The target is an SIS domain-containing protein.

Target sequence: MLAAKRVYLFGVGHSGESAKDYEKTWLRIGLVAHAETDPHLQVQIATLLGEGDVVIGLSLSGHTRDTYDSLELAKDNGAKIITISNDLNSPISQLGDARLQTAVGEFINIGSVSGQVSQLYLCDVLA

Starting minibinder sequence: NKEEKKKKLIKQANLAIIAYAVILAIPILLSDDGEDKEEEIEEIQKEVNKMQKEAEEEIEKAFN

Here is the predicted structure of the unmutated complex.
């Protein structure tokens, strides 16, 4: 079981579509994260977050102004930031307490890889 | 058609690998240990990079 009180996914435009895909895909393996794609709602949510909360910022380029502003506000309120982008040195990635890179490679979901992730998650939950 | 299916599988593998990384990172970031967090996160990214390479190789084999 994850220790976070709340987990949110922030993304806009094409990254917003990805955030909704992440939300659905991650639910299958037991990670509950709420995708928000409207920048005004992202800011409102960010004002309510604090310690114990996690925000995952999705920006393919790492230069999306609305996503940067929402993540910065959440970070200032004490939430932990995980960033997912193509450029670990982008402005958005530099807000991240953990910085993950996604689109450098042509990575795929095949049964063995997806199964490994699911098995590791289940082992952590049982431990 | 094959190329589009290949790209979709690559995207899905990346989503799963990133989910793994997030699952590991959340408890680390929420803990009170300061310096160990950075080392642990870096190790997660290294493992993610390895998994990403392995998945790409498996998909290339399946589509060749």
């Amino acid at each position: 079981m994850l220790a976070a009180k709340r987990v949110y996914l922030f993304g806009v435009g094409h990254s917003g579509e990805s955030a909704k895909d992440y939300e659905k895909t991650w639910l299958r393996i037991g990670l509950v994260a709420h995708a928000e794609t409207d920048p005004h709602l992202q800011v409102q949510i960010a004002t309510l977050l604090g310690e114990g909360d996690v925000v995952i910022g999705l920006s393919l380029s790492g230069h999306t102004r609305d996503t940067y502003d929402s993540l910065e506000l959440a970070k200032d309120n004490g939430a932990k930031i995980i960033t997912i982008s193509n450029d670990l040195n982008s402005p958005i990635s530099q807000l991240g307490d953990a910085r993950l890179q996604t689109a450098v490679g042509e990575f795929i979901n095949i049964g063995s890889v997806s199964g490994q992730v699911s098995q590791l998650y289940l082992c952590d939950v049982l431990a | 058609n094959k190329e589009e299916k290949k790209k979709k599988l690559i995207k899905q593998a990346n989503l799963a690998i990133i989910a793994y990384a997030v699952i590991l990172a959340i408890p680390i970031l929420l803990s009170d240990d300061g310096e160990d967090k950075e080392e642990e996160i870096e190790e997660i990214q290294k493992e993610v990079n390895k998994m990403q390479k392995e998945a790409e190789e498996e998909i290339e084999k399946a589509f060749n």

All structures and binding effects here are computed, not measured, and may be mistaken.

## Variant 1

Q45A+E56K alters helix 2 of the starting binder, the first parent. Gln45 grazes target Arg99, Leu100 and Gln101, while Glu56 has no stable partner. Predicted affinity is essentially unchanged, and the parent is kept. The binder shifts, but Ala45 remains peripheral and Lys56 finds no partner, suggesting that neither position contributes much in this arrangement.

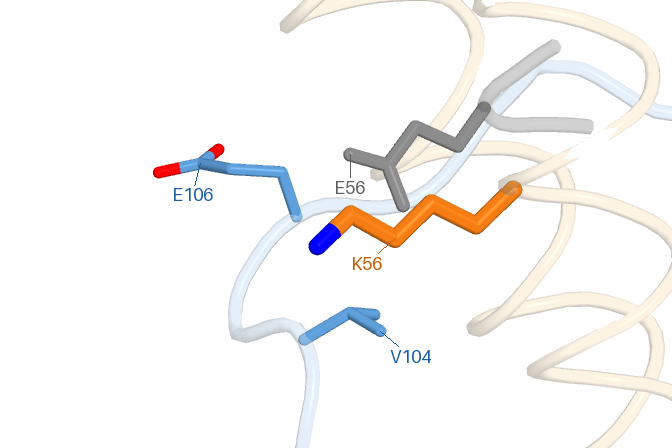
E56K near target Val104 and Glu106, with the old side chain gray, the new one orange and target residues blue. Throughout, dashed lines are the polar contacts of just the one model drawn; the text follows the consensus of the predictions, so the two can differ.

## Variant 2

In L15M+A19G+E56R, the first two mutations lie in helix 1. Leu15 rests on target Tyr22 and makes a backbone hydrogen bond with target Trp26, which Ala19 also touches; Glu56 is unengaged. The calculation favors this variant, which becomes the parent.

The binder adopts a different orientation. Met15 keeps the leucine's contacts and adds target Asp21 and Thr25, Gly19 only skims target Trp26, Ile29 and Leu31, and Arg56 forms a salt bridge with target Glu106. A flexible methionine and a minimal residue one turn away may let helix 1 settle better against the target helix, although no mutation is tested alone.

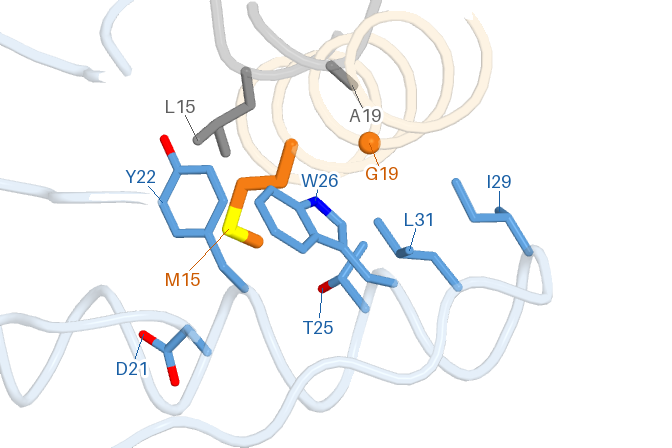
L15M+A19G with target Asp21, Tyr22, Thr25, Trp26, Ile29 and Leu31.

## Variant 3

I23E+Q45N replaces Ile23, which lies against target Leu2, Ile29 and Leu31, and Gln45, which now brushes target Asn109 and Ile110. The calculation shows no clear preference, so the parent stays. In a shifted complex, Glu23 retains only target Leu31, while Asn45 meets target Leu100 and hydrogen-bonds to the Arg99 backbone. Gains on helix 2 may offset the lost hydrophobic contact.

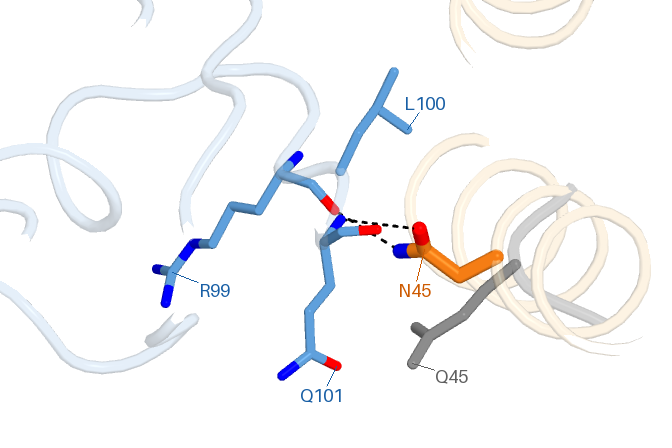
Q45N near target Arg99, Leu100 and Gln101, with the parent superposed on the variant's binding position.

## Variant 4

Y20F+E38R+R56M spans both helices. Tyr20 lightly contacts target Ile29, Glu38 lies against target Gln116, and Arg56 pairs with target Glu106. Predicted affinity is about level, and the mutations are not retained. Phe20 behaves like the tyrosine, Arg38 loosens from target Gln116, and Met56 has no lasting contact. The salt bridge from position 56 thus appears dispensable.

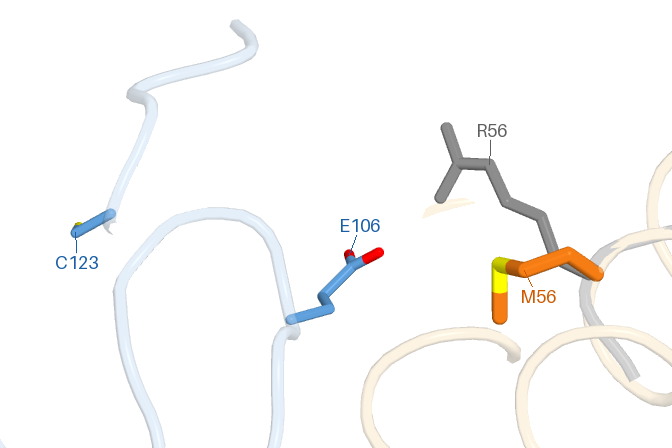
R56M with target Glu106 and Cys123.

## Variant 5

K11N+V22L+V48F changes the unengaged Lys11 and two interface valines. Val22 sits among target Trp26, Leu31 and Ile56, and Val48 touches target Ile108. This variant is disfavored by the calculation and dropped. Leu22 adds target Ile82, but the binder shifts, Asn11 and Phe48 make no stable contact, and binder Ile18 loses target Tyr22. Either enlarged side chain may fit its site poorly.

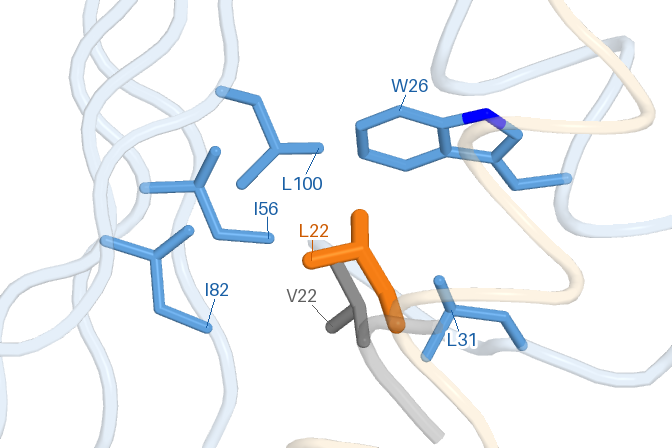
V22L among target Trp26, Leu31, Ile56, Ile82 and Leu100.

## Variant 6

G19N+V48A+R56L affects Gly19, close to target Trp26, and Val48 and Arg56, which engage target Ile108 and Glu106, respectively. Predicted affinity is lower, and the parent stands. The binder docks differently, with Asn19 touching target Tyr22 and hydrogen-bonding to Trp26. Ala48 loses contact, and Leu56 only grazes target Phe107 and Ile108. Added bulk at 19 or lost packing at 48 could outweigh the new hydrogen bond.

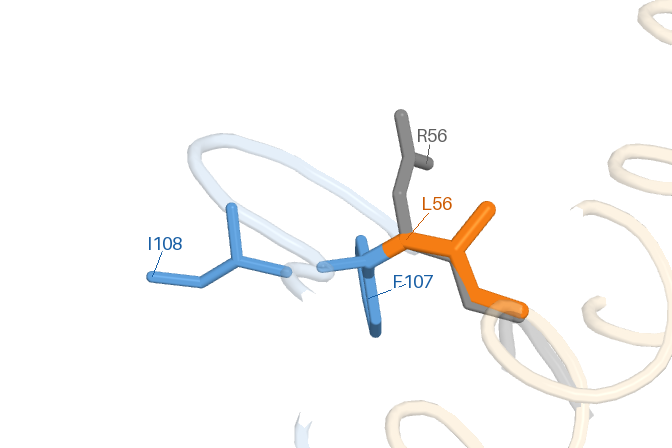
R56L near target Phe107 and Ile108, with the parent superposed on the variant's binding position.

## Variant 7

K7R+K11H+I41V exchanges two helix 1 lysines that lack stable partners and shortens Ile41, which contacts target Ile110 from helix 2. The calculation disfavors the combination, leaving the parent in place. Arg7 and His11 remain unengaged, while Val41 moves to target Ala98 and binder Ile18 trades target Leu122 for Ile84. These exchanges do not clearly explain the result.

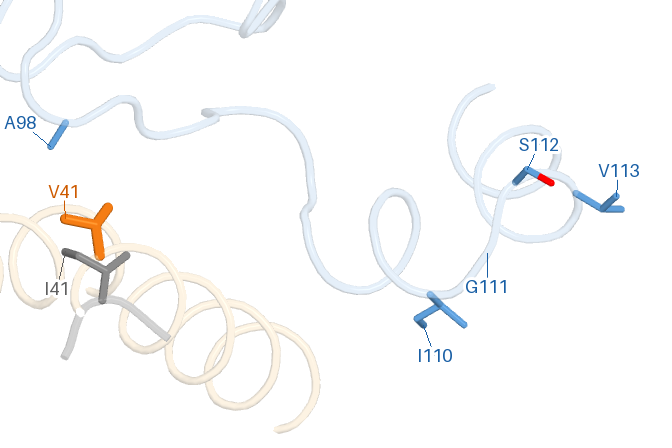
I41V with target Ala98 and the Ile110 to Val113 segment.

## Variant 8

E38D+I41T modifies neighbors on helix 2: Glu38, against target Gln116, and Ile41, against target Ile110. Predicted affinity hardly moves, and the parent is retained. Asp38 disengages and Thr41 keeps only a faint contact. Elsewhere, binder Pro27 and Leu30 reach target Met1 and Leu2 as other contacts lapse. The original interactions at 38 and 41 are probably modest or readily compensated.

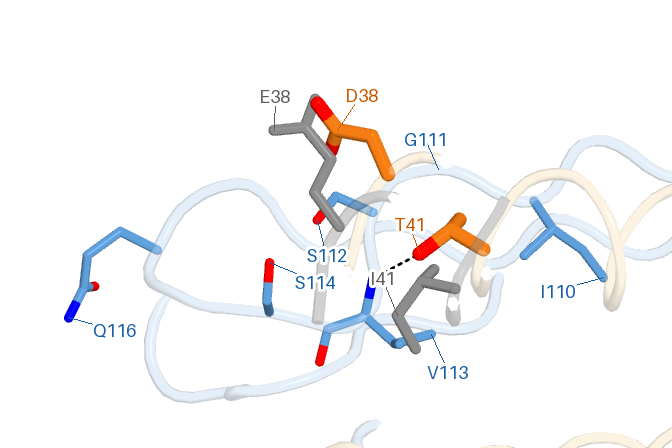
E38D+I41T beside target Ile110 to Ser114 and Gln116.

## Variant 9

I18M+G19W+K37I replaces Ile18, which contacts target Tyr22 and Leu122, Gly19, near target Trp26, and Lys37, which touches target Val113. Predicted affinity is much lower, and the variant is discarded. In a different docking arrangement, Trp19 lies on target Thr25, Trp26 and Ile29, Met18 moves to target Ile84 and Leu100 to Thr102, and Ile37 has no partner. A bulky indole in place of glycine plausibly displaces helix 1, though the other mutations may contribute.

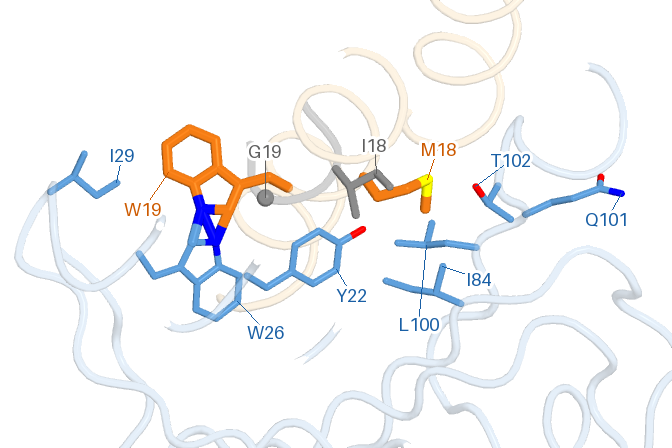
I18M+G19W with target Tyr22, Trp26, Ile29, Ile84 and Leu100 to Thr102.

## Variant 10

L9A+I41M trims Leu9, a helix 1 residue without stable target contact, and replaces Ile41 at target Ile110. The pair is favored by the calculation and carried forward as the new parent.

Met41 reaches target Ser118 and Leu120. Along the same target loop, binder Gln45 hydrogen-bonds to the Tyr121 backbone and binder Val48 meets Leu122, while contacts with target Ile108 and Glu106 are lost. The longer, unbranched methionine may help seat helix 2 along this loop, but an indirect effect of Ala9, still unengaged, cannot be excluded.

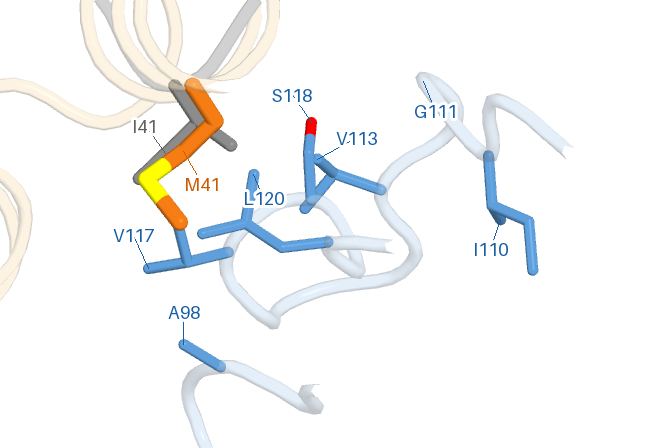
I41M with target Ala98, Ile110, Val113, Ser118 and Leu120.

## Variant 11

K6R+I17L+L30Y is confined to helix 1. Lys6 has no partner, Ile17 skims target Leu122, and Leu30 sits among target Ala3, Ala4, Gly52 and Lys80. With predicted affinity lower, the parent is kept. Tyr30 hydrogen-bonds to the backbone of target Gly52 and Asp53 but leaves the alanines, and Arg6 and Leu17 are unengaged. The binder shifts, separating its Val22 from target Trp26 and its Gln45 from target Tyr121. The ring may fit only at the expense of distant contacts.

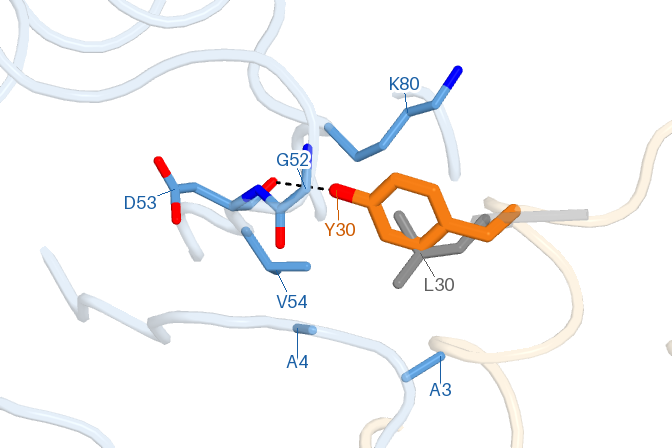
L30Y among target Ala3, Ala4, Gly52, Asp53, Val54 and Lys80.

## Variant 12

V22T+I26Y+E60Y alters Val22, against target Trp26, Leu31 and Ile56, Ile26, against target Val54, and the unengaged Glu60. The calculation strongly disfavors this variant, and it is dropped. Thr22 makes only glancing contacts, Tyr26 spreads over target Ala4, Val7, Leu31 and Val54, and Tyr60 stays free. A hydroxyl probably suits the hydrophobic site at 22 poorly, and the large ring one turn away may further disturb packing.

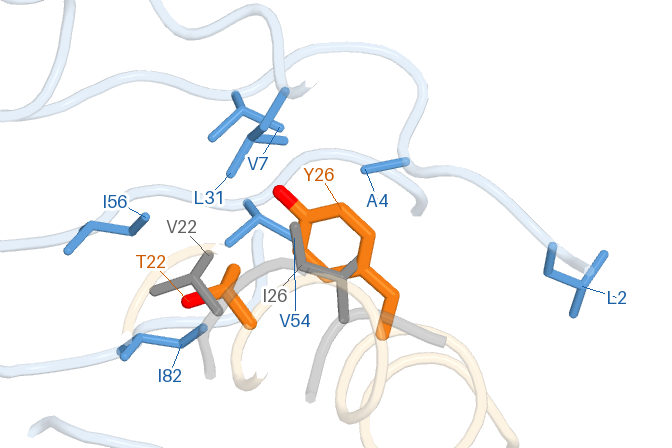
V22T+I26Y with target Ala4, Val7, Leu31, Val54, Ile56 and Ile82.

## Variant 13

I23W+E42Q+N49W places tryptophans at Ile23, which touches target Leu2, Ile29 and Leu31, and at Asn49, which touches target Phe107. Glu42 has no partner. Predicted affinity falls, so the parent remains. Trp49 hydrogen-bonds to the backbone of target Ile108 and Gln42 stays free, but Trp23 merely brushes target Leu31 and the binder shifts. The indole at 23 may be too large to lie where isoleucine does.

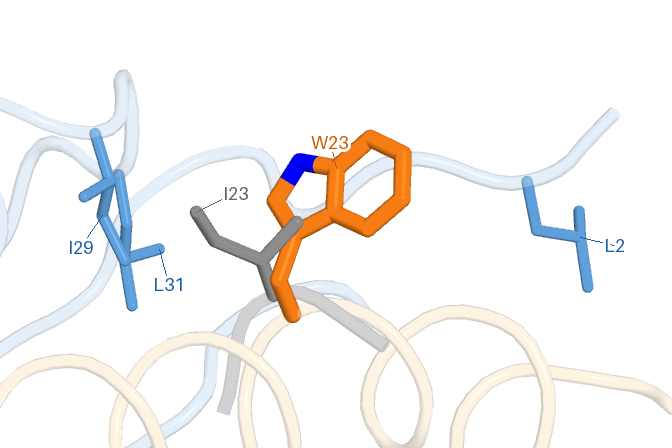
I23W beside target Leu2, Ile29 and Leu31.

## Variant 14

In I18F+Q52R+R56P, every replaced residue is at the interface. Ile18 contacts target Tyr22, Thr102 and Leu122, Gln52 hydrogen-bonds to the target Cys123 backbone, and Arg56 now rests on target Val125 and Leu126. The variant is disfavored by the calculation and not kept. Phe18 adds target Ile84 and Leu100, Arg52 preserves the hydrogen bond, and Pro56 loses contact. Proline may destabilize helix 2, although the ring at 18 could also carry a cost.

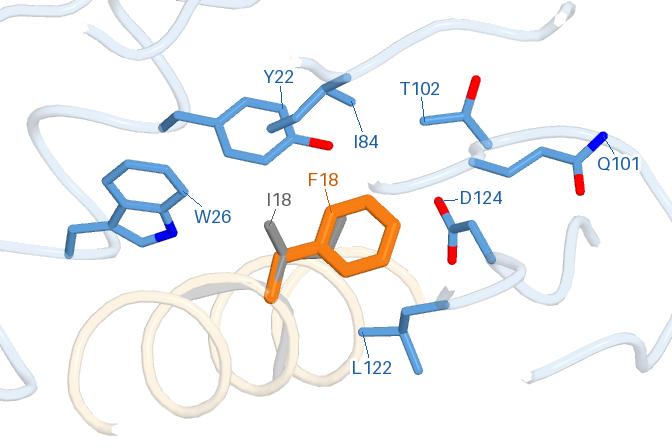
I18F with target Tyr22, Trp26, Ile84, Thr102, Leu122 and Asp124.

## Variant 15

I18Y+V22I enlarges Ile18, at target Tyr22, Thr102 and Leu122, and Val22, at target Trp26, Leu31 and Ile56. Predicted affinity is lower than that of the parent, which is retained. Both new side chains reach target Leu100, and Ile22 adds target Ile82. However, binder Gln45 and Val48 leave target Tyr121 and Leu122 for Asn109 and Ile108. Extra bulk on helix 1 may interfere with the hold of helix 2 on the target loop.

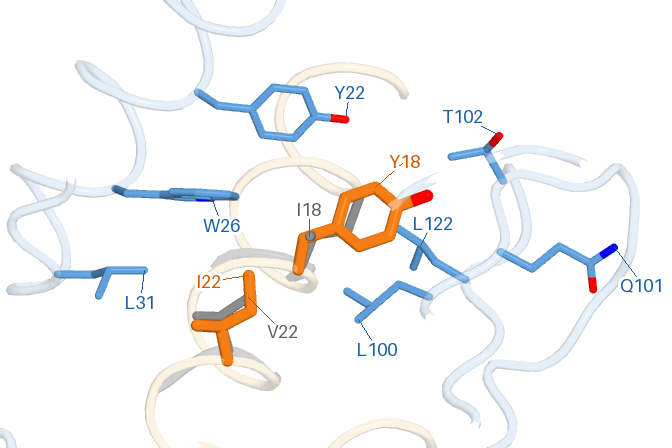
I18Y+V22I with target Tyr22, Trp26, Leu31, Leu100, Thr102 and Leu122.

## Variant 16

Q12E+I18K+R56Q redistributes charge. Gln12 grazes target Thr25, Ile18 contacts target Tyr22, Thr102 and Leu122, and Arg56 lies on target Val125 and Leu126. Predicted affinity is higher, making this the new parent.

Glu12 hydrogen-bonds to target Thr25 and forms a salt bridge with target Arg28. Lys18 keeps the isoleucine's partners, adds target Ile84 and Leu100, and pairs with target Asp124, while Gln56 makes only light contact. Lysine probably suits this site because its slender aliphatic stem crosses a hydrophobic surface and delivers the amine to an acid. The contributions of Glu12 and Lys18 cannot be separated.

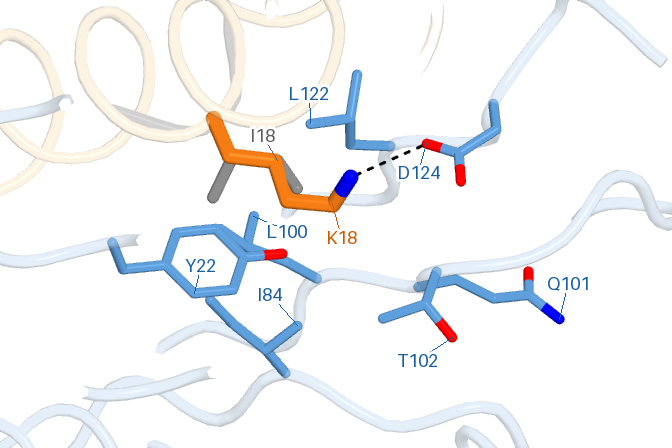
I18K with target Tyr22, Ile84, Leu100, Thr102, Leu122 and Asp124.

## Variant 17

K11R+M41L replaces Lys11, in faint contact with target Asp21, and Met41, which rests on target Ser118. The calculation disfavors the pair, and the parent stays. Arg11 forms a salt bridge with target Asp21, but Leu41 disengages, the binder shifts, and its Glu12 loses the polar links to target Thr25 and Arg28. The new ion pair apparently fails to repay these losses.

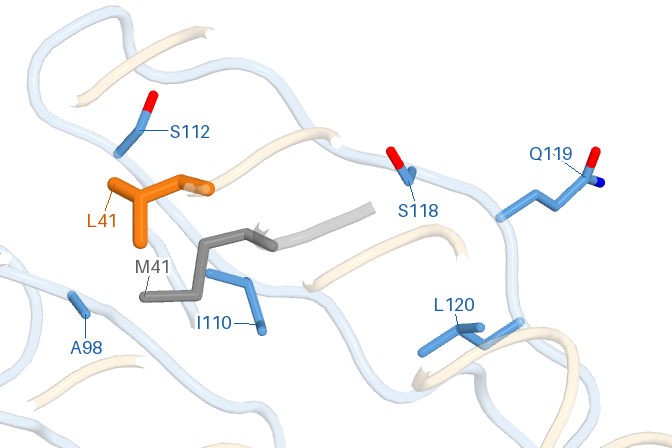
M41L with target Ala98, Ile110, Ser112 and Ser118 to Leu120.

## Variant 18

I17V+A21I+I59D involves residues with little target contact. Ile17 and Ala21 skim target Leu122 and Leu120, respectively, and Ile59 has no stable partner. Predicted affinity drops sharply, and none of the mutations is retained. Val17 meets target Val125, Ile21 meets target Ile108 and Leu122, and Asp59 brushes target Leu126. The binder shifts, and its Glu12 loses the hydrogen bond to target Thr25. Contacts hardly explain so large an effect; crowding at 21 or aspartate's low helix propensity may contribute.

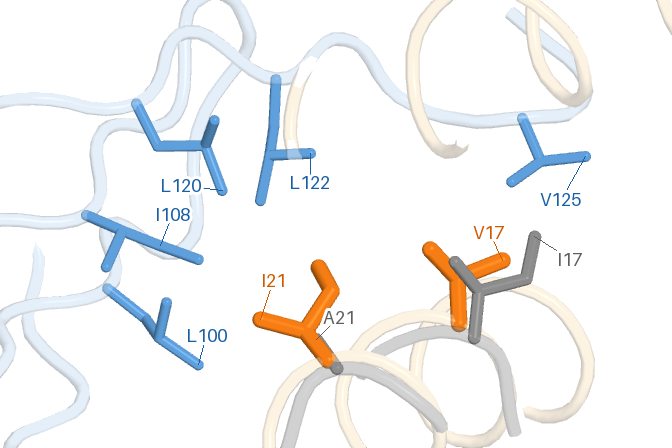
I17V+A21I with target Leu100, Ile108, Leu120, Leu122 and Val125.

## Variant 19

M41L+Q56R changes Met41, at target Ser118, and Gln56, loosely adjacent to target Val125 and Leu126. It is disfavored by the calculation and discarded. Leu41 contacts target Ser118, Gln119 and Leu120, and Arg56 rests on target Leu126, so the contacts offer no evident cause. Because variant 17 shares M41L, a preference for methionine over leucine is plausible.

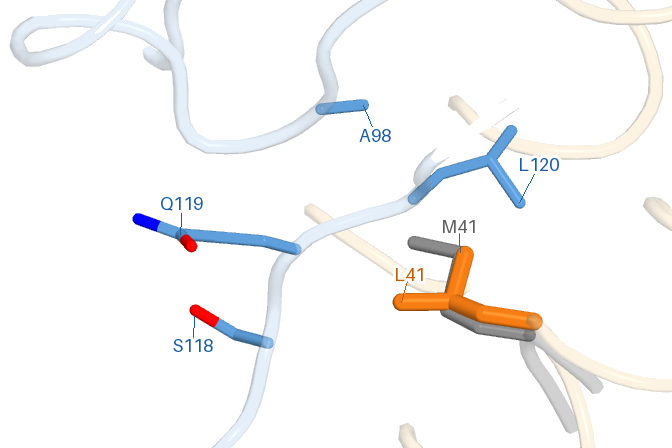
M41L with target Ala98, Ser118, Gln119 and Leu120.

## Final design and target preferences

The best design is variant 16, whose predicted affinity is far higher than that of the start and whose interface is modelled with confidence. It carries L9A+Q12E+L15M+I18K+A19G+I41M+E56Q.

Final sequence: NKEEKKKKAIKEANMAIKGYAVILAIPILLSDDGEDKEEEMEEIQKEVNKMQKEAQEEIEKAFN

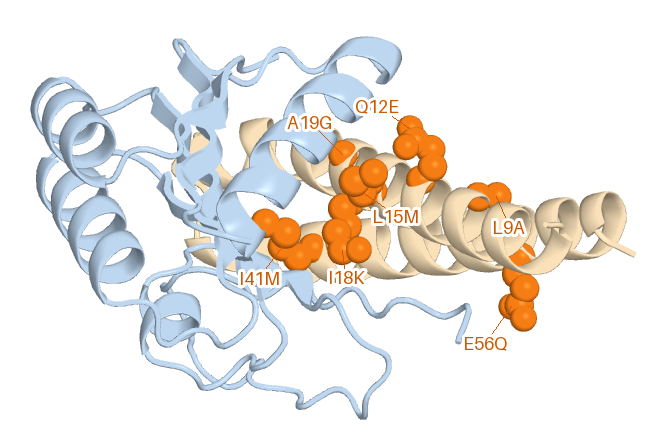
The final complex, with the target pale blue, the binder pale orange and side chains that differ from the start as orange spheres.

The predictions favor a largely aliphatic face on binder helix 1, although every preference is inferred from combined mutations. Met15 covers target Asp21, Tyr22 and Thr25, and Gly19 leaves room beside target Trp26. Binder Val22, Ile23, Ile26, Leu29 and Leu30 continue across a surface that includes target Leu31, Ile29, Val54, Ile82 and Ala4. Charges are favored where they complement the target while preserving this packing, with binder Glu12 facing target Arg28 and binder Lys18 reaching target Asp124.

On helix 2, the predictions favor contact along the target loop from Ser118 to Cys123. Binder Met41, Ile44 and Val48 supply hydrophobic packing, and Gln45 and Gln52 supply hydrogen bonds to the target backbone. A salt bridge from binder position 56 appears unnecessary.

The calculation disfavors variants with aromatic rings at binder positions 18, 19, 23, 26, 30 or 48, added bulk at 19 or 21, any tested replacement of Val22 or Val48, leucine or valine at 41, or helix-weakening residues at 56 or 59. Many of these gain local contacts while losing others farther away, so the predictions seem to favor side chains that keep both helices seated over those that simply touch more of the target.